# Side-chain recognition between a minibinder and a Photobacterium orphan protein

The target was an orphan protein from Photobacterium, or possibly one domain of it: MNIIEFKLGNITYHFTVSKQQEALLSLTNEDRIDLTTWPEFNEALEASILKAIPEALTPPSAQEIKYAQTIAHELNLLLPEDYTKQVIVCRKFIQQHLLAHQRLLTMFNNVKGKLLK

The starting design was an 86-residue helical minibinder: SEQEREQAAFLEIYNQWMAIGDRFVDLMDAPDDPALRGLWKELKRKIERLIAKLERRREEGKMSPLQRRIYNFLLKMREKIEEILA

This is the structural model for those sequences.
């Protein structure tokens, strides 16, 4: 059984090579292929690797972290455990509270506007 | 738990603020309408009750920055309603 192993960060990925692919590769004496000279292949490989990253392991952006912190502060909520380490935790918190936060800000602005008249 | 009680208190204050603010914005479309004076008086009573609740929380050291912002708006709204009812 021929398995290709590649690492992306701390994750090791495995997939099987077909018997046809294995047979074709056994016909070459090349021990190295320089992919830097194959831009279309590199672009396709990079896109495929990015799809293999589990979303749960991707950290949120600094902007998403700040946004979650703002919502939590202004709504007096506790931030969930691991919200800075896992983007899905951060985004779920934001989505759960976004409407209430927007309604609060809109109400402050509406009342302020009426008081200025 | 204490955390659950504080979250419930926050939610109550949030809902009361949203209801008060919504009514105030609505009534301010016609502040001089004499048919609305009863509604202004009812709104003022609701505002005064929430102010008193927030002042108790301040005395207990439990007023959050959000609640302080709500409190300051409520004081200005009460003053405006007193002008309308004068």
């Amino acid at each position: 059984m021929n398995i290709i192993e590649f690492k992306l960060g701390n994750i090791t990925y495995h997939f099987t090579v077909s018997k046809q692919q294995e047979a074709l590769l056994s016909l070459t004496n090349e021990d190295r292929i320089d992919l830097t000279t194959w831009p279309e292949f590199n672009e396709a490989l990079e896109a495929s690797i990015l799809k293999a990253i589990p979303e749960a392991l991707t950290p949120p952006s600094a902007q998403e972290i700040k946004y979650a912190q703002t919502i939590a502060h202004e709504l007096n909520l506790l931030l969930p455990e691991d919200y800075t380490k896992q983007v899905i935790v951060c985004r779920k918190f934001i989505q759960q509270h976004l409407l209430a936060h927007q309604r609060l800000l809109t109400m402050f602005n509406n009342v302020k506007g009426k008081l200025l008249k | 738990s204490e955390q659950e009680r504080e979250q419930a208190a926050f939610l109550e204050i949030y809902n009361q603020w949203m209801a008060i603010g919504d009514r105030f914005v609505d009534l301010m479309d016609a502040p001089d309408d004499p048919a609305l004076r009863g509604l202004w008086k009812e709104l003022k009573r609701k505002i005064e009750r929430l102010i008193a609740k927030l002042e108790r929380r301040r005395e207990e050291g439990k007023m959050s920055p959000l609640q302080r912002r709500i409190y300051n708006f409520l004081l200005k709204m009460r003053e405006k309603i007193e002008e309308i009812l004068a």

The site centred on a target helix carrying nonpolar Leu104, Met107, Phe108, Val111 and Leu115, bordered by Arg103, Lys112 and Lys114. The target's His73 to Leu78 segment formed an adjoining patch. The binder met this surface with helices 1 and 3.

Nothing was measured in a laboratory: all structures and outcomes were computed. Each mutant was compared with its parent, the best design up to that point.

## Gly21Met, Asp22Glu and Phe73Asp

Binder Gly21 grazed target Met107 and Val111, and Asp22 grazed Met107, while Phe73 lay against target Phe108, Val111, Lys112 and Leu115. The mutant behaved in prediction as a severely compromised binder and was dropped. No reliable pose emerged. A carboxylate among nonpolar groups is probably costly, although crowding at position 21 may have contributed.

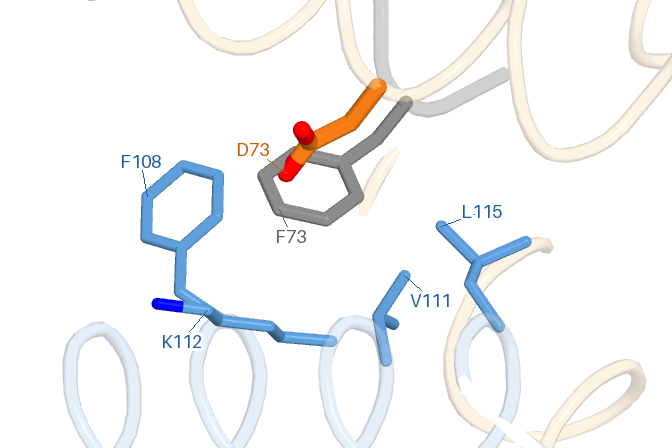
Phe73Asp, with the old side chain in gray, the new in orange, and target Phe108, Val111, Lys112 and Leu115 in blue. Dashes in these pictures mark polar contacts in a single prediction; the text counts only contacts that most of the models share.

## Gly21Ile, Leu66Gln and Arg69Lys

Binder Gly21 lay near target Met107 and Val111; Leu66 touched target Leu104 and, with Arg69, Phe108. Predicted affinity fell steeply, and the parent stayed. The complex could not be modelled with confidence. Added bulk at 21 and polarity at 66 were both plausible causes.

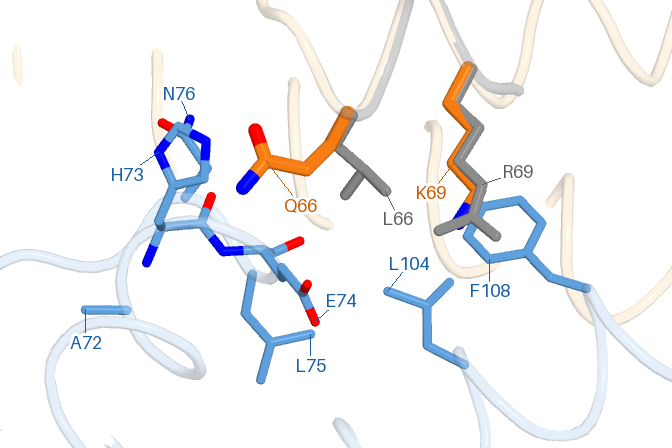
Leu66Gln and Arg69Lys, laid onto the parent's pose near target Leu75, Leu104 and Phe108.

## Pro65Ser and Lys80Glu

Binder Pro65 skimmed target His73, and Lys80 rested on target Leu115. The replacements were predicted to be binding-neutral and were not kept. Both contacts persisted, suggesting that the methylene groups at 80 mattered more than the charge.

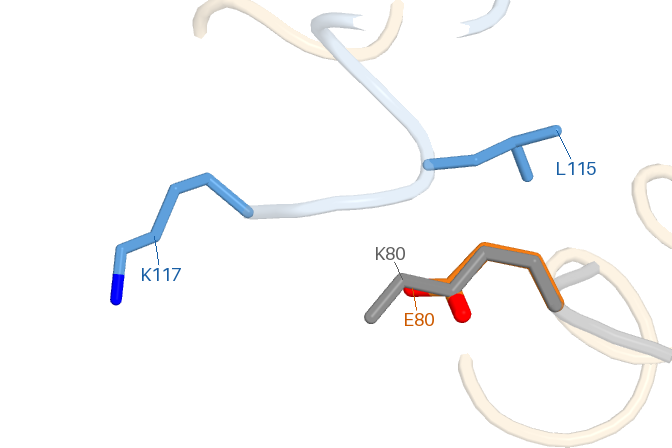
Lys80Glu beside target Leu115 and Lys117.

## Asp22Pro and Leu66Glu

Binder Asp22 scarcely reached target Met107, whereas Leu66 sat against target Leu104 and Phe108. The computed result was a large affinity loss, and the mutant was discarded. It had no dependable pose. Proline may have disrupted helix 1, and glutamate probably suited the nonpolar patch poorly.

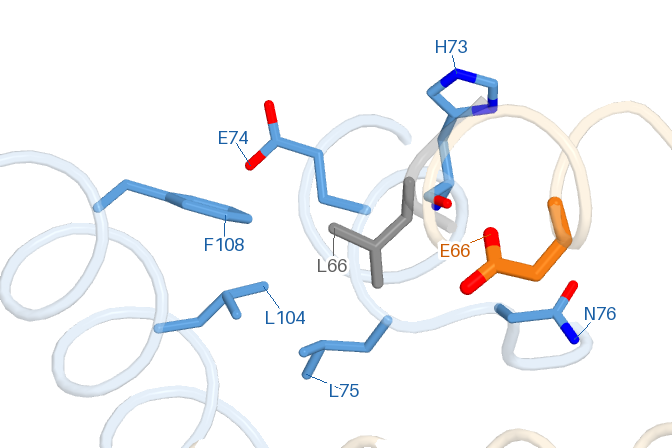
Leu66Glu, superposed on the parent's pose near target Glu74, Leu104 and Phe108.

## Met18His and Phe73Leu

Binder Met18 touched target Arg103 and Met107, and Phe73 reached from target Phe108 to Leu115. The predicted outcome was a wash, leaving the parent in place. His18 added a hydrogen bond to the target's Arg103 backbone and contact with Leu104, while Leu73 retained only target Phe108 and Lys112. Either both replacements were tolerated or their effects cancelled.

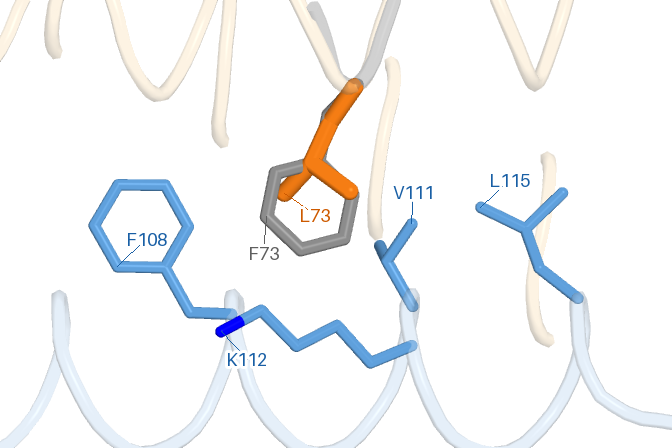
Phe73Leu facing target Phe108, Val111, Lys112 and Leu115.

## Phe24Tyr, Val25Ile and Arg69Gln

Binder Phe24 and Val25 together covered target Asn110, Val111, Lys114 and Leu115, while Arg69 met target Phe108. The mutant was modelled as a weaker binder and set aside. Tyr24 lost target Leu115, whereas Ile25 and Gln69 kept their partners. The added hydroxyl may have been unwelcome beside leucine, but it was not tested alone.

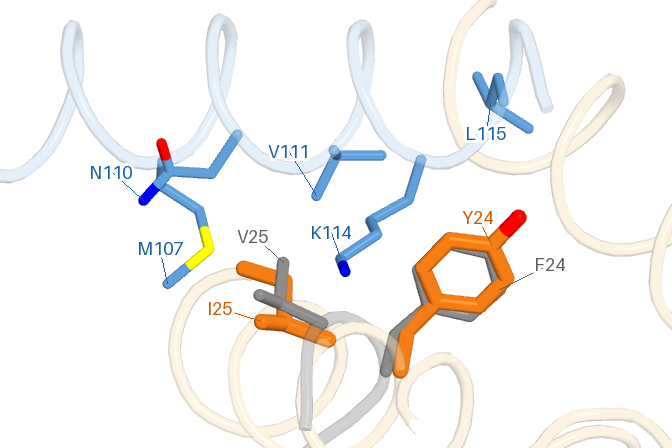
Phe24Tyr and Val25Ile with target Asn110, Val111, Lys114 and Leu115.

## Tyr14Pro and Pro65Lys

Binder Tyr14 touched target Leu104 and hydrogen-bonded to the Ala100 backbone; Pro65 brushed target His73. Predicted affinity fell, so the parent was retained. Pro14 kept only Leu104, and contacts elsewhere with target Leu75, Leu78 and Leu115 were lost. Proline, which lacks a backbone amide hydrogen, may have distorted helix 1.

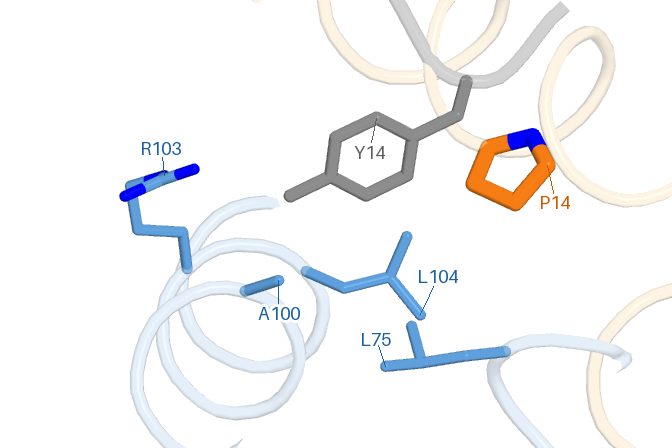
Tyr14Pro near target Leu75, Ala100 and Leu104.

## Phe10Ser, Asp22Ala and Glu60Ala

Binder Phe10 lay on target Leu75 and Asn76, Asp22 grazed target Met107, and Glu60 had no steady partner. The replacements were predicted to favor binding, and this mutant became the parent. Ser10 hydrogen-bonded to target Asn76, while neither alanine added a contact. Binder Tyr14, Ser64 and Leu66 gained packing against target Ala100, Asn76 and Leu75, respectively. A small polar residue may have let the target loop settle closer, although the alanines could share the credit.

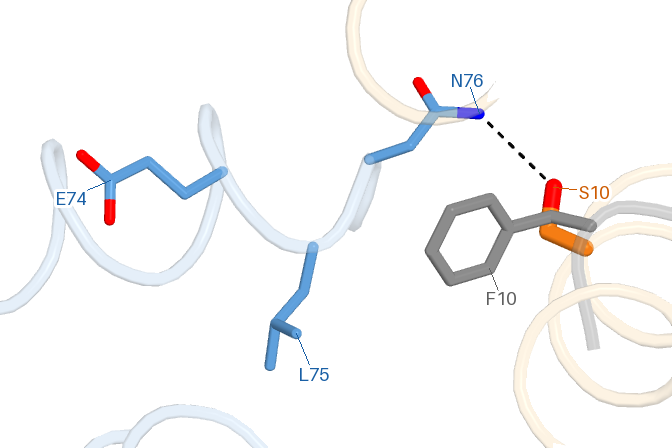
Phe10Ser beside target Glu74, Leu75 and Asn76.

## Tyr14Leu, Arg69Phe and Lys80Met

Binder Tyr14 now touched target Leu75, Ala100 and Leu104, and Arg69 met target Phe108. Lys80 lay on target Leu115 and hydrogen-bonded to the Lys117 backbone. A predicted affinity loss followed, and the mutant was not kept. Leu14 held only Leu104, and the hydrogen bonds from 14 and 80 vanished, though Phe69 and Met80 preserved their packing. Shorter reach at 14 was one possible cause.

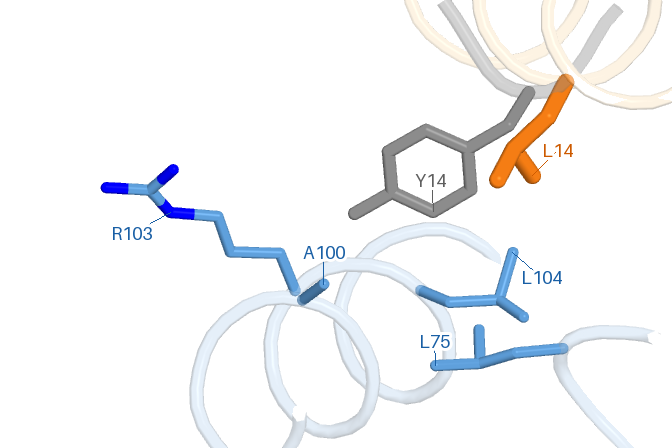
Tyr14Leu with target Leu75, Ala100 and Leu104.

## Met18Trp and Ile70Leu

Binder Met18 contacted target Arg103 and Met107, and Ile70 contacted target Phe108. The predicted outcome was a heavy loss, and the parent stood. Both positions kept their partners, but binder Tyr14 parted from target Ala100 and Leu66 from target Leu75, despite new contacts elsewhere. The bulky indole or the altered branching may have shifted how the helices sat.

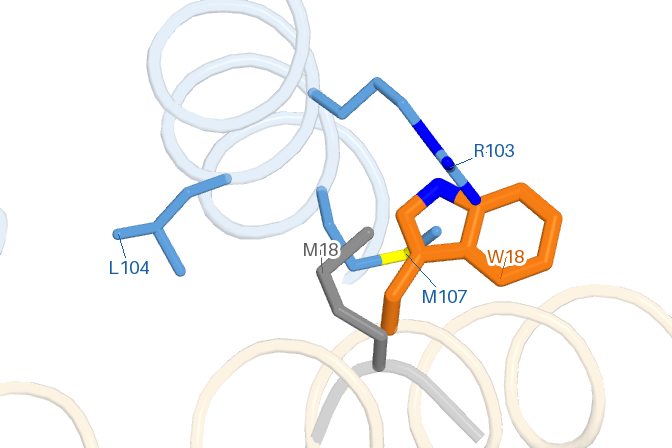
Met18Trp against target Arg103, Leu104 and Met107.

## Met28Leu and Leu66Asn

Binder Met28 touched target Lys114, while Leu66 bridged target Leu75, Leu104 and Phe108. The mutant behaved as a poorer binder in prediction and was dropped. Leu28 kept its contact, but Asn66 turned to target Glu74 and hydrogen-bonded to its backbone. That bond probably did not repay the lost nonpolar packing.

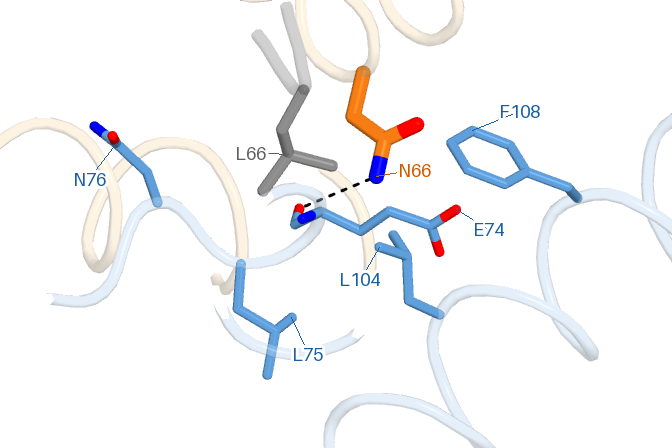
Leu66Asn among target Glu74, Leu75, Leu104 and Phe108.

## Trp17Val, Met28Asp and Leu66Asn

Binder Trp17 covered target Met107, Phe108 and Val111; Met28 met target Lys114, and Leu66 the patch around target Leu104. Expected affinity fell sharply, and the parent remained. Val17 reached only Met107, Asp28 stayed on Lys114, and Asn66 again moved to target Glu74. The deeper fall than in the preceding mutant suggested an added cost from the missing ring, the new charge, or both.

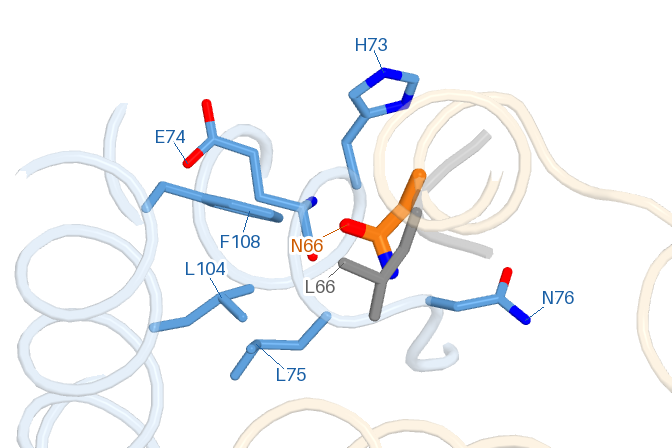
Leu66Asn with target His73, Glu74, Leu75, Leu104 and Phe108.

## Gly21Gln and Pro65Gln

Binder Gly21 lightly touched target Met107 and Val111, and Pro65 rested on target His73. The pair was predicted to disfavor binding strongly and was discarded. Gln21 contacted Met107 and Gln65 hydrogen-bonded to His73, but binder Ser10 and Tyr14 lost their hydrogen bonds. A side chain at 21 may have wedged helix 1 away, consistent with the earlier mutants bearing methionine or isoleucine there.

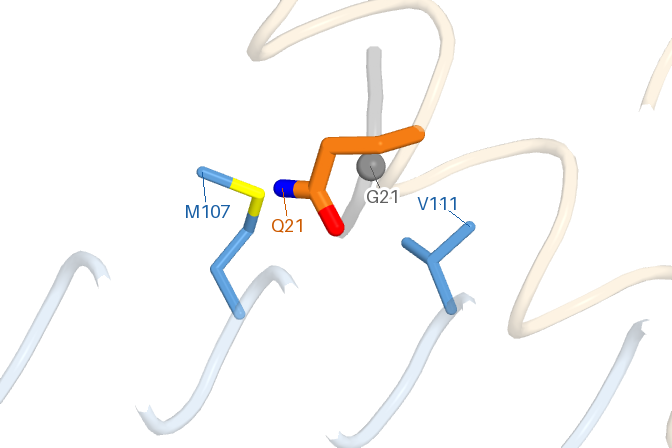
Gly21Gln opposite target Met107 and Val111.

## Trp17Val and Arg69Val

Binder Trp17 and Arg69 shared target Phe108, with Trp17 also covering Met107 and Val111. The computed result was a large affinity loss, so neither replacement was kept. Val69 still met Phe108, but Val17 retained only Met107, and binder Phe73 and Met77 lost target Leu115. Valine was probably too small to fill the centre of the interface.

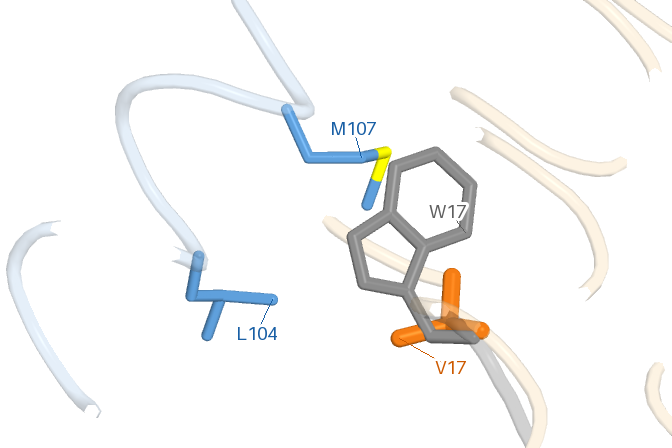
Trp17Val near target Leu104 and Met107, with the parent laid onto the mutant's pose.

## Asp29Tyr and Lys76Phe

Binder Asp29 formed a salt bridge with target Lys114, and binder Lys76 touched target Leu115. The predicted outcome was essentially even, and the parent was retained. Tyr29 only brushed Lys114, while Phe76 stayed on Leu115. The salt bridge may have been worth little, as exposed ones often are, unless phenylalanine compensated.

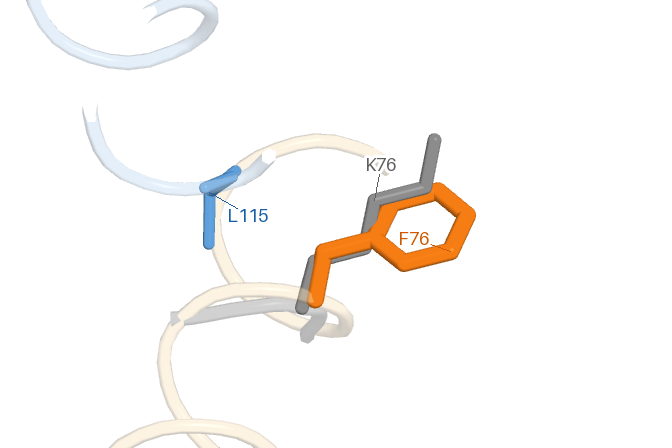
Lys76Phe beside target Leu115.

## Tyr14Arg and Trp17Phe

Binder Tyr14 touched target Leu75, Ala100 and Leu104, and Trp17 lay across target Met107, Phe108 and Val111. The mutant was modelled as an improved binder and became the parent. Arg14 kept Leu75 and Leu104 but gave up Ala100, hydrogen bond included. Phe17 exchanged Val111 for Leu104, which binder Met18 also gained and Leu66 lost. Arginine's long stem and the smaller ring may have packed better around Leu104, though their contributions were not separated.

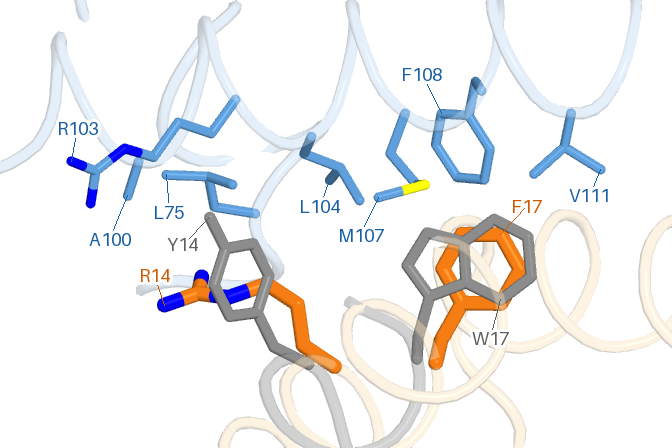
Tyr14Arg and Trp17Phe with target Leu75, Leu104, Met107 and Phe108.

## Arg23Met and Glu59Arg

Binder Arg23, in helix 1, and Glu59, in helix 2, had no lasting contact with the target. Predicted affinity stayed level, and the parent was kept. The new residues made no steady contact either, which probably explained the indifference.

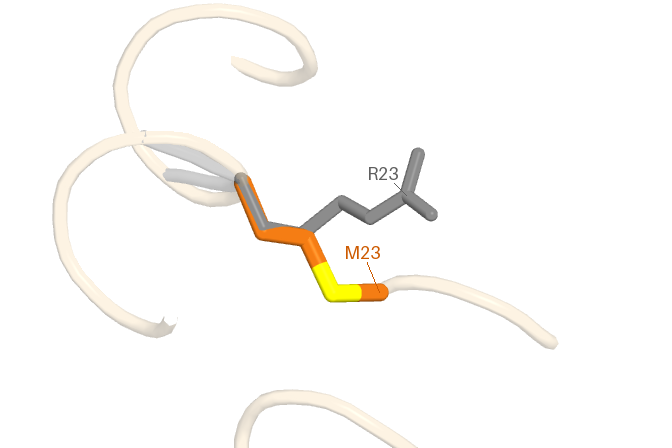
Arg23Met, with no target residue close enough to draw.

## Asp32Gly and Lys41Arg

Binder Asp32, in a loop, and Lys41, in helix 2, also lacked steady target partners. The replacements were computed to be binding-neutral and were not adopted. Both positions apparently remained outside the interface.

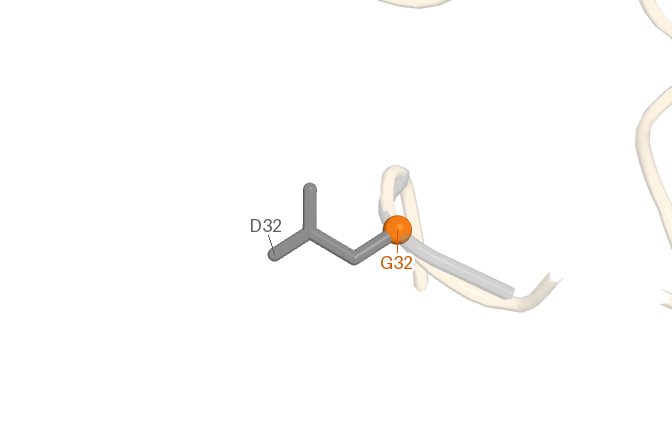
Asp32Gly, with no target residue within drawing range.

## The resulting design and what the target wanted

The best design carried Phe10Ser, Tyr14Arg, Trp17Phe, Asp22Ala and Glu60Ala. Its interface was modelled with confidence, and it was predicted to bind better than the start.

Its sequence was: SEQEREQAASLEIRNQFMAIGARFVDLMDAPDDPALRGLWKELKRKIERLIAKLERRREAGKMSPLQRRIYNFLLKMREKIEEILA

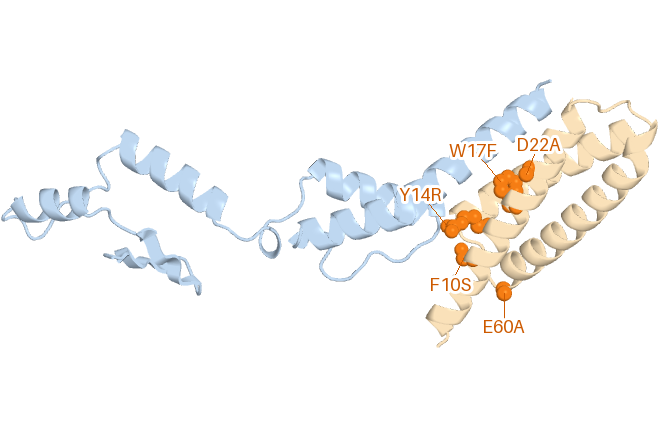
The final complex, with the target pale blue, the binder pale orange, and side chains that differ from the start as orange spheres.

The predictions favored nonpolar cover of the target helix from Leu104 to Leu115. Because replacements always came in groups, the preferences of single positions remain inferences. On binder helix 1, they pointed to an aromatic ring at 17, glycine at 21, a medium-sized residue at 18, and a side chain at 14 long enough to span target Leu75 and Leu104. Serine at 10 suited target Asn76, while Phe24 and Val25 covered target Val111 and Lys114. On helix 3, they favored leucine at 66, isoleucine at 70 and phenylalanine or leucine at 73, all gathered around target Phe108.

Binder edge positions 29, 76 and 80 appeared more permissive, as did those away from the target. The predictions argued against proline within helix 1, bulk at 21, valine at 17, polar residues at 66 and aspartate at 73, and more tentatively against tryptophan at 18 and tyrosine at 24.